The target is the heat-shock protein HslJ from Vibrionaceae.

Target sequence: MNKSVFASVMALFLSACTNTQSVNVSENAAQESQQATMDVTKTNLQHHHWILTKVNGEPVKVVEGFLPPTLEIGEEFTANGHSGCNRYFGQAELEGDQFRVQGMGSTMMACPEPSMELEQLVTDVLSGWSKVTLTENAIMLNGNANNLEFKLQDWVY

Starting binder sequence: GKVYRVRNTEDFLEFIKENIEQGIIKSKKQIEDMFEFFASYLKSEGDLEELIKLLKYYDEFKNQ

Structure prediction before any mutation:
């Protein structure tokens, strides 16, 4: 909060020369598992705006002029967003940590082939069962063939 | 899973009716949410008559 405190904290981080973070490397792996997981519940999934950042561990490639795919889950546990080209809507289900979107409907616009390929990949993961891993700022959907990682968008204006 | 392609109002109505019949839609709120979402894309004037027809269909189907 205090700017001088943050500068001091940044200098403490910049005591990267001593690298207290390297002391924490093995504990960061354990800390990552502690920080990286939140309870996978309908409440924790609902009412957030998630933006796709990774496909199979690699940064998502979005065609110039297009937006990255999104996911939102509403009050009735309905899922909506866009998949890189088209917009979609369906009924989400959560069984334990297994997630899918049933009855998915999508708009039908023609887009460049890379956007259509991304749409197919995203909708395939969403419409099938995937394992959810949830953290404070990310959701990972591990599907049968593909994995998606979405990041929480803090502000939507 | 299957993804229903919605090109126009007729596709949308069929999409909702099929989801009702398959038991995927379990409340009127779900129908209202889906209608609101697709209405903006279809550039329909938010045809309330279409929504009312879908809600009535849901009631009729649920009651057999």
């Amino acid at each position: 909060m205090n700017k001088s405190v943050f500068a001091s904290v940044m200098a403490l981080f910049l005591s990267a020369c001593t690298n207290t973070q390297s002391v924490n490397v093995s504990e960061n792996a354990a800390q990552e598992s502690q920080q990286a997981t939140m309870d996978v519940t309908k409440t924790n999934l609902q009412h957030h705006h998630w933006i796709l950042t990774k496909v199979n561990g690699e940064p998502v490639k979005v065609v110039e002029g297009f937006l990255p795919p999104t996911l939102e889950i509403g009050e009735e546990f309905t899922a909506n967003g866009h998949s890189g080209c088209n917009r979609y809507f369906g009924q989400a289900e959560l069984e334990g940590d297994q997630f899918r979107v049933q009855g998915m409907g999508s708009t039908m616009m023609a887009c460049p082939e890379p956007s259509m390929e991304l749409e197919q990949l995203v909708t395939d993961v969403l419409s099938g069962w995937s394992k959810v891993t949830l953290t404070e700022n990310a959701i990972m959907l591990n599907g049968n063939a593909n994995n998606l990682e979405f990041k929480l968008q803090d502000w939507v204006y | 899973g299957k993804v229903y392609r919605v090109r126009n109002t007729e596709d949308f109505l069929e999409f909702i009716k099929e989801n009702i019949e398959q038991g995927i839609i379990k409340s009127k709120k779900q129908i209202e949410d889906m209608f609101e979402f697709f209405a903006s894309y279809l550039k329909s004037e938010g045809d309330l008559e279409e929504l009312i027809k879908l809600l009535k269909y849901y009631d009729e189907f649920k009651n057999q």

All structures and binding outcomes here are computed predictions, and none was measured experimentally.

## Step 1: Positions 2, 6 and 34

The binder edits Lys2→Tyr, Val6→Gln and Met34→Val bring a large predicted loss in binding relative to the starting design, which remains the baseline. Originally, Lys2 only grazes target Met104, Val6 hydrogen-bonds backbone to backbone with target Ser106, and Met34, in the binder's second helix, rests on target Phe89. The edited binder finds no reliable placement, so there are no new contacts to tell us which edit is responsible.

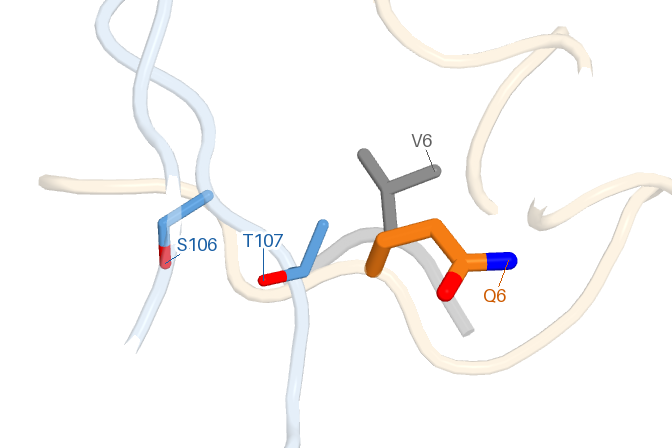
Val6→Gln near target Ser106 and Thr107, with the old side chain gray, the new one orange and target residues blue. Only one of the repeated predictions is pictured each time, with dashes for its possible hydrogen bonds; the text counts only contacts that most of the models share.

## Step 2: Positions 30 and 38

Against the target, the Gln30→Arg, Phe38→Leu form is predicted to perform worse than the baseline. Gln30 lies against target Glu76 and hydrogen-bonds to target Gln91, whereas arginine merely brushes the surface nearby. Phe38 covers target Phe89 and Gly105 through Thr107, but the smaller leucine makes no lasting contact. Binder Asn19 also loses its hydrogen bond to the backbone of target Gly103. Either edit could account for the loss.

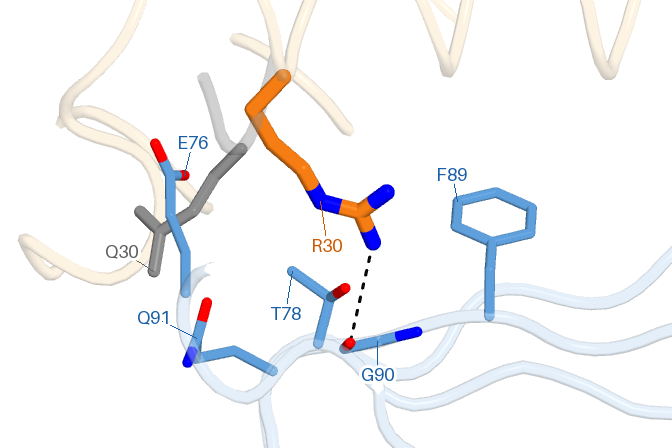
Gln30→Arg among target Glu76, Thr78, Phe89 and Gln91.

## Step 3: Positions 2, 5 and 7

Under Lys2→Arg, Arg5→Asn and Arg7→Asp, predicted binding is worse. In this N-terminal loop, position 2 stays peripheral, positions 5 and 7 still touch target Met108, and Asp7 adds a hydrogen bond to its backbone. Elsewhere, binder Ser27 loses its bond to target Glu76. The local contacts explain little, though removing positive charge may be unhelpful against this acidic target.

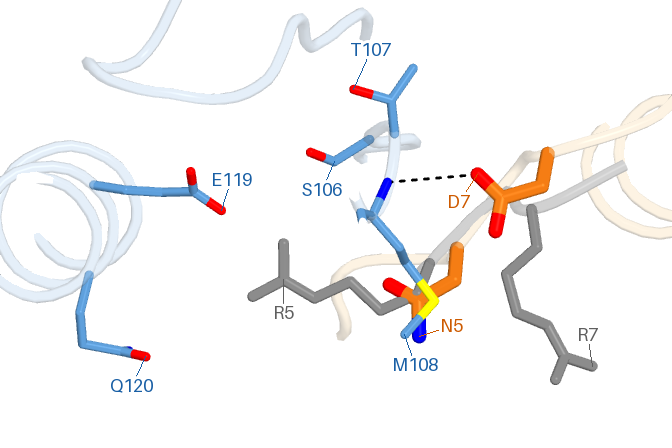
Arg5→Asn and Arg7→Asp near target Ser106, Met108 and Glu119.

## Step 4: Positions 3, 24 and 27

Val3→Leu, Ile24→Thr and Ser27→Ala together mean a predicted loss for complex formation. Leu3 reaches beyond target Met104 to Ser106 and Thr123. However, Thr24 keeps only target Gln102 from isoleucine's footprint on Gln91, Gln102 and Gly103, and Ala27 has no hydroxyl to offer target Glu76. Binder Asn19 again loses its backbone partner. These losses probably outweigh the wider reach of Leu3.

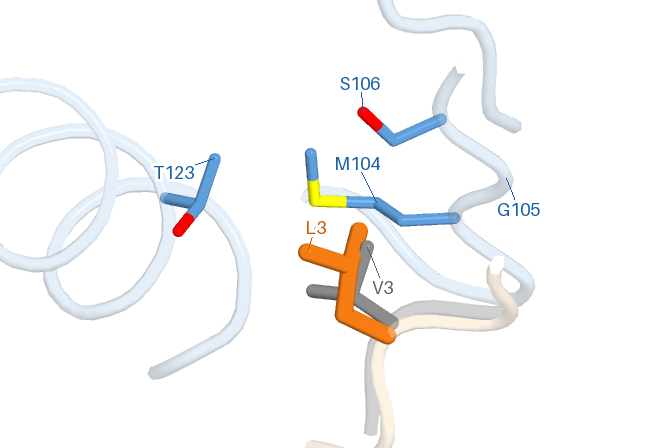
Val3→Leu beside target Met104, Ser106 and Thr123.

## Step 5: Positions 3 and 6

The Val3→Ile, Val6→Ile form is predicted to outperform the baseline and replaces it. Ile3 keeps target Met104 and adds Thr123, while Ile6 preserves the backbone pairing with target Ser106 and now lies against Gly105. Isoleucine retains valine's beta branching, which suits an extended chain, and adds one carbon. The pair probably fills a little more space without disturbing the backbone.

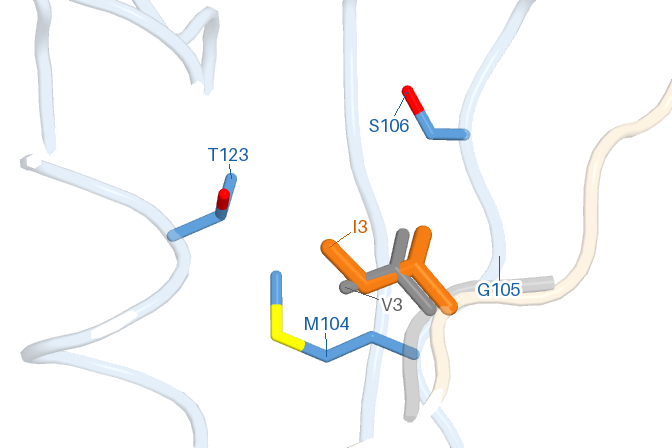
Val3→Ile beside target Met104, Gly105, Ser106 and Thr123.

## Step 6: Positions 3 and 4

With Ile3→Phe and Tyr4→Ser, binding is expected to be worse. Phe3 stays on target Met104 but trades Thr123 for Ser106. Ser4 keeps tyrosine's backbone hydrogen bonds to target Met104 and Ser106. Intact backbone bonds are therefore no guarantee: the ring may fit poorly at position 3, or serine may support the extended loop less well.

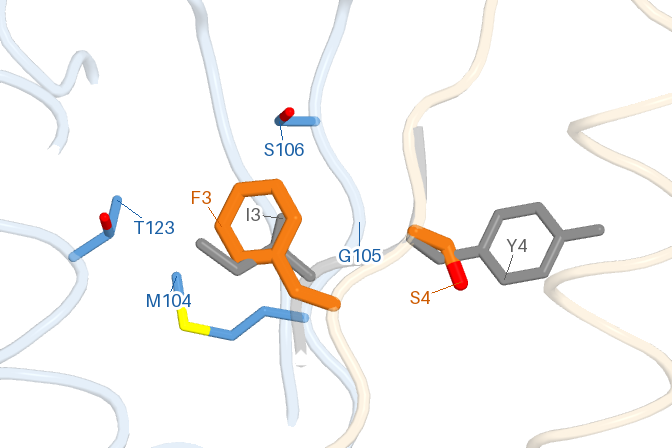
Ile3→Phe and Tyr4→Ser along target Met104, Gly105 and Ser106, near Thr123.

## Step 7: Positions 3 and 38

The predicted consequence of Ile3→Glu and Phe38→Leu is a large loss. Glu3 gives up target Thr123 and sets a charge beside nonpolar Met104. Leu38 leaves target Phe89 and Gly105 and only skims Arg87 and Thr107. Both edits remove hydrophobic packing, which new contacts from binder Gln30 and Phe37 apparently cannot replace.

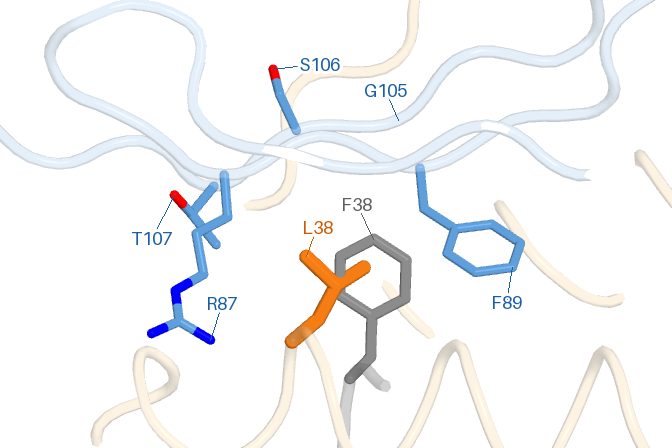
Phe38→Leu near target Arg87, Phe89, Gly105 and Thr107.

## Step 8: Positions 7 and 41

The Arg7→Ile, Tyr41→Trp form performs on a par with the baseline in the prediction and is not kept. Ile7 still meets target Met108, and Trp41 lies on target Arg87 and Thr107 as tyrosine does. Binder Ile6, Phe12 and Phe15 gain contact with target Phe89, while Phe15 leaves target Gly103 and Met104. Packing seems to be redistributed without net benefit.

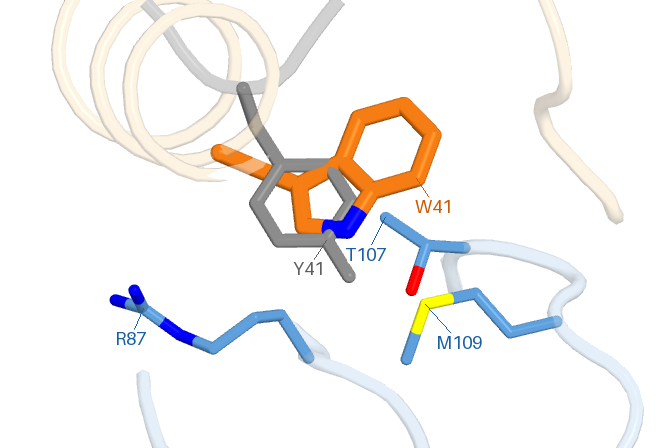
Tyr41→Trp near target Arg87, Thr107 and Met109.

## Step 9: Positions 17 and 34

Under Lys17→Leu and Met34→Phe, modelled binding is worse. Phe34 keeps methionine's contact with target Phe89 and adds Gly90, while position 17, in the first helix, has no stable contact with the target in either form. The contacts do not explain the loss. A leucine on the binder's exposed surface might be the cost, but that edit is not isolated.

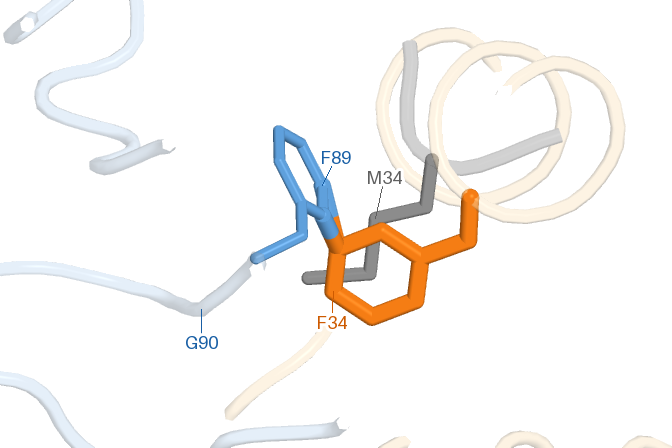
Met34→Phe beside target Phe89 and Gly90.

## Step 10: Positions 19 and 38

Asn19→Asp and Phe38→Leu lead to a large predicted loss. Asn19 hydrogen-bonds to the backbone of target Gly103, but Asp19 hardly reaches it, plausibly because aspartate lacks the amide hydrogen-bond donor. Leu38 again drops its target contacts. Leucine here has now accompanied a loss alongside different partner edits, which casts suspicion on it without proving the case.

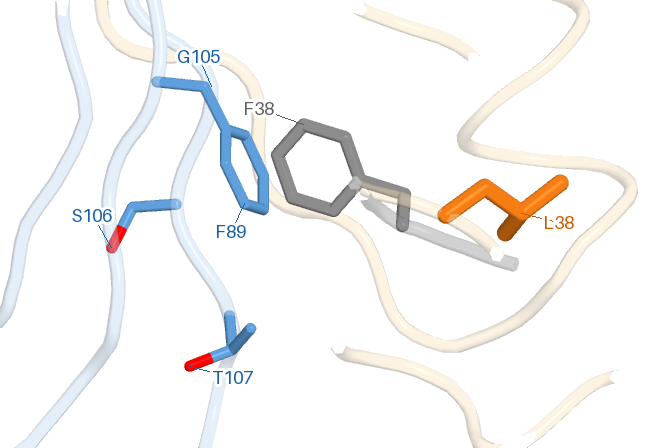
Phe38→Leu near target Phe89, Gly105, Ser106 and Thr107.

## Step 11: Positions 33 and 34

Against the target, the Asp33→Gln, Met34→Phe form is predicted to do better, and it becomes the baseline. Asp33 scarcely touches target Glu76 and Phe89, whereas Gln33 settles against Glu75 and Thr78, probably helped by shedding a negative charge near the glutamates. Phe34 spreads from target Phe89 across Thr78, Gly90 and Gln91. Binder Ile6, Phe12 and Phe15 also close on Phe89, although Phe37 and Phe38 lose some contacts.

Recall that Met34→Phe is also part of step 9. Its value may depend on Gln33, or Leu17 may mask it there.

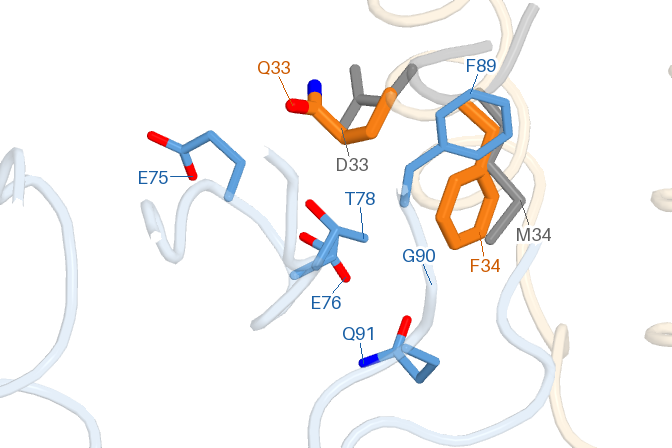
Met34→Phe and Asp33→Gln against target Glu75, Thr78, Phe89, Gly90 and Gln91.

## Step 12: Positions 6 and 37

With Ile6→Arg and Phe37→Ser, predicted binding is far worse. Arg6 loses both the packing on target Phe89 and Gly105 and the backbone pairing with Ser106, and the binder shifts. Ser37 leaves target Thr78 but keeps Phe89 and hydrogen-bonds to Asn80. The likelier culprit is Arg6, a long, charged side chain in a snug nonpolar site.

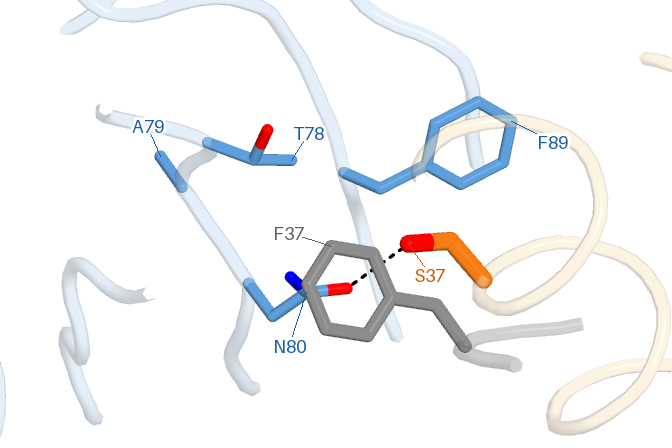
Phe37→Ser near target Thr78, Asn80 and Phe89.

## Step 13: Positions 5, 7 and 40

Arg5→His, Arg7→Trp and Ser40→Tyr make about no difference to predicted complex formation, so the baseline stands. His5 gives up the hydrogen bond to target Ser106 and the salt bridge to Glu119 that Arg5 makes in this baseline. Positions 5 and 7 both stay on target Met108, and Tyr40 leans on target Arg87, which serine only grazes. Either the changes offset one another or these contacts matter little.

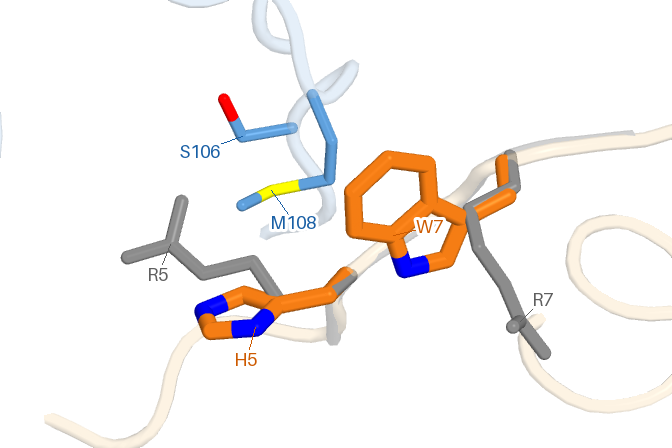
Arg5→His and Arg7→Trp near target Ser106 and Met108, with the old binder overlaid on the new pose.

## Step 14: Positions 19, 29 and 41

The Asn19→Asp, Lys29→Leu, Tyr41→Leu form is predicted to fall far below the baseline. Asp19 once more forfeits the hydrogen bond to target Gly103. Leu29 still touches target Glu76 but offers it no opposite charge, and Leu41 keeps target Arg87 while exchanging Thr107 for Phe89. The echo of step 10 points to Asp19, though all three edits may contribute.

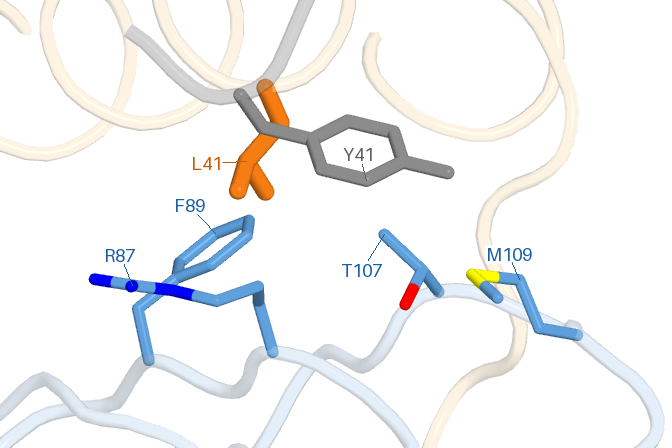
Tyr41→Leu near target Arg87, Phe89 and Thr107.

## Step 15: Positions 5 and 37

Under Arg5→Phe and Phe37→Leu, predicted binding is essentially unaffected, and the edits are dropped. Phe5 keeps target Met108 without arginine's polar bonds, again suggesting that the salt bridge is dispensable. Leu37 releases target Thr78 but retains Asn80 and Phe89, so position 37 appears not to need a ring.

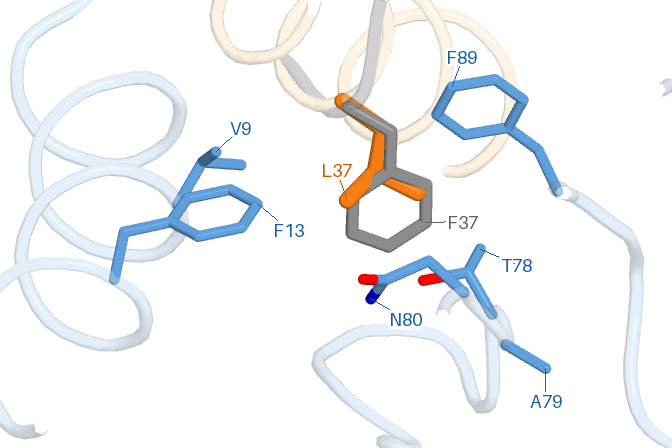
Phe37→Leu near target Thr78, Asn80 and Phe89, with the old binder overlaid on the new pose.

## Step 16: Positions 18, 21 and 37

Glu18→Gly, Glu21→Lys and Phe37→Asn yield a predicted gain and are carried into a new baseline. Positions 18 and 21 have no persistent target contact before or after, and Asn37 keeps only target Phe89, letting go of Thr78 and Asn80. Binder Ile3 gains target Gly105, while Arg5 loses its polar bonds and Ile6 leaves Phe89. These contacts do not account for the gain. A less negative binder may suit the acidic target, but no edit can be credited alone.

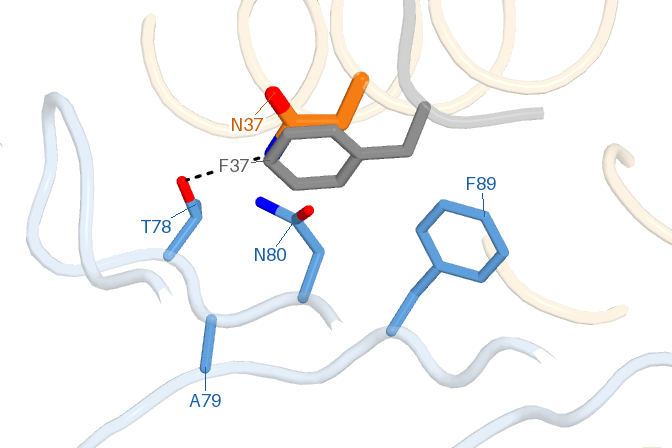
Phe37→Asn near target Thr78, Asn80 and Phe89.

## Step 17: Positions 4, 34 and 38

The Tyr4→Phe, Phe34→Tyr, Phe38→Tyr form is predicted to be about level with the baseline, which stays. Phe4 preserves the backbone pairing with target Met104 and Ser106, and Tyr38 remains on target Phe89. Tyr34 gives up packing on Phe89 but hydrogen-bonds to the backbone of target Gly90 and Gln91. With the rings retained, adding or removing hydroxyls seems to balance out.

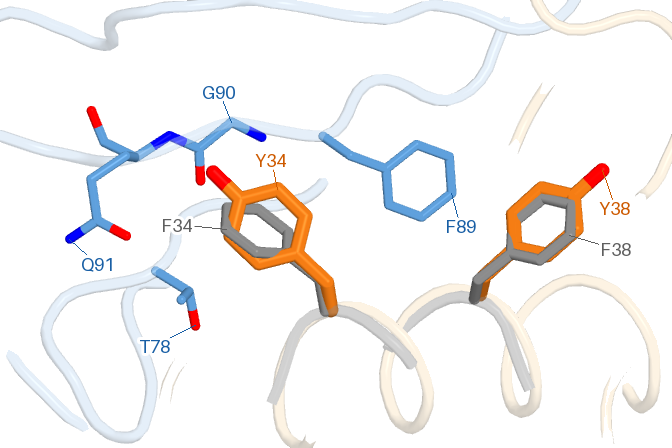
Phe34→Tyr and Phe38→Tyr against target Thr78, Phe89, Gly90 and Gln91.

## What the target wants

The best design comes from step 16 and combines the edits of steps 5, 11 and 16. It is predicted to bind far better than the start, with a confidently modelled interface.

Final binder sequence: GKIYRIRNTEDFLEFIKGNIKQGIIKSKKQIEQFFENFASYLKSEGDLEELIKLLKYYDEFKNQ

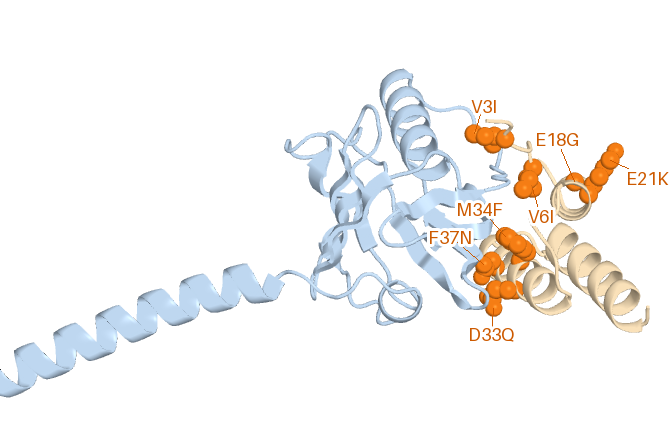
The final complex, with the target pale blue, the binder pale orange and side chains that differ from the start as orange spheres.

The predictions favor an extended binder segment whose positions 4 and 6 pair with the backbone of target Met104 and Ser106, with isoleucines at 3 and 6 and an aromatic residue at 4. They also favor aromatic side chains at binder positions 15, 34, 38 and 41, gathered around target Phe89. At the margins, they favor Ile24 against target Gln91 and Gln102, and neutral amides: Asn19 bonding to target Gly103, Gln30 to Gln91, and Gln33, together with Phe34, lying on Thr78.

Binder positions 5, 7, 37 and 40 appear more tolerant. Since every step combines edits, the warnings are inferences, but the predictions argue against glutamine or arginine at 6, acidic residues at 3 or 19, and leucine in place of the ring at 38.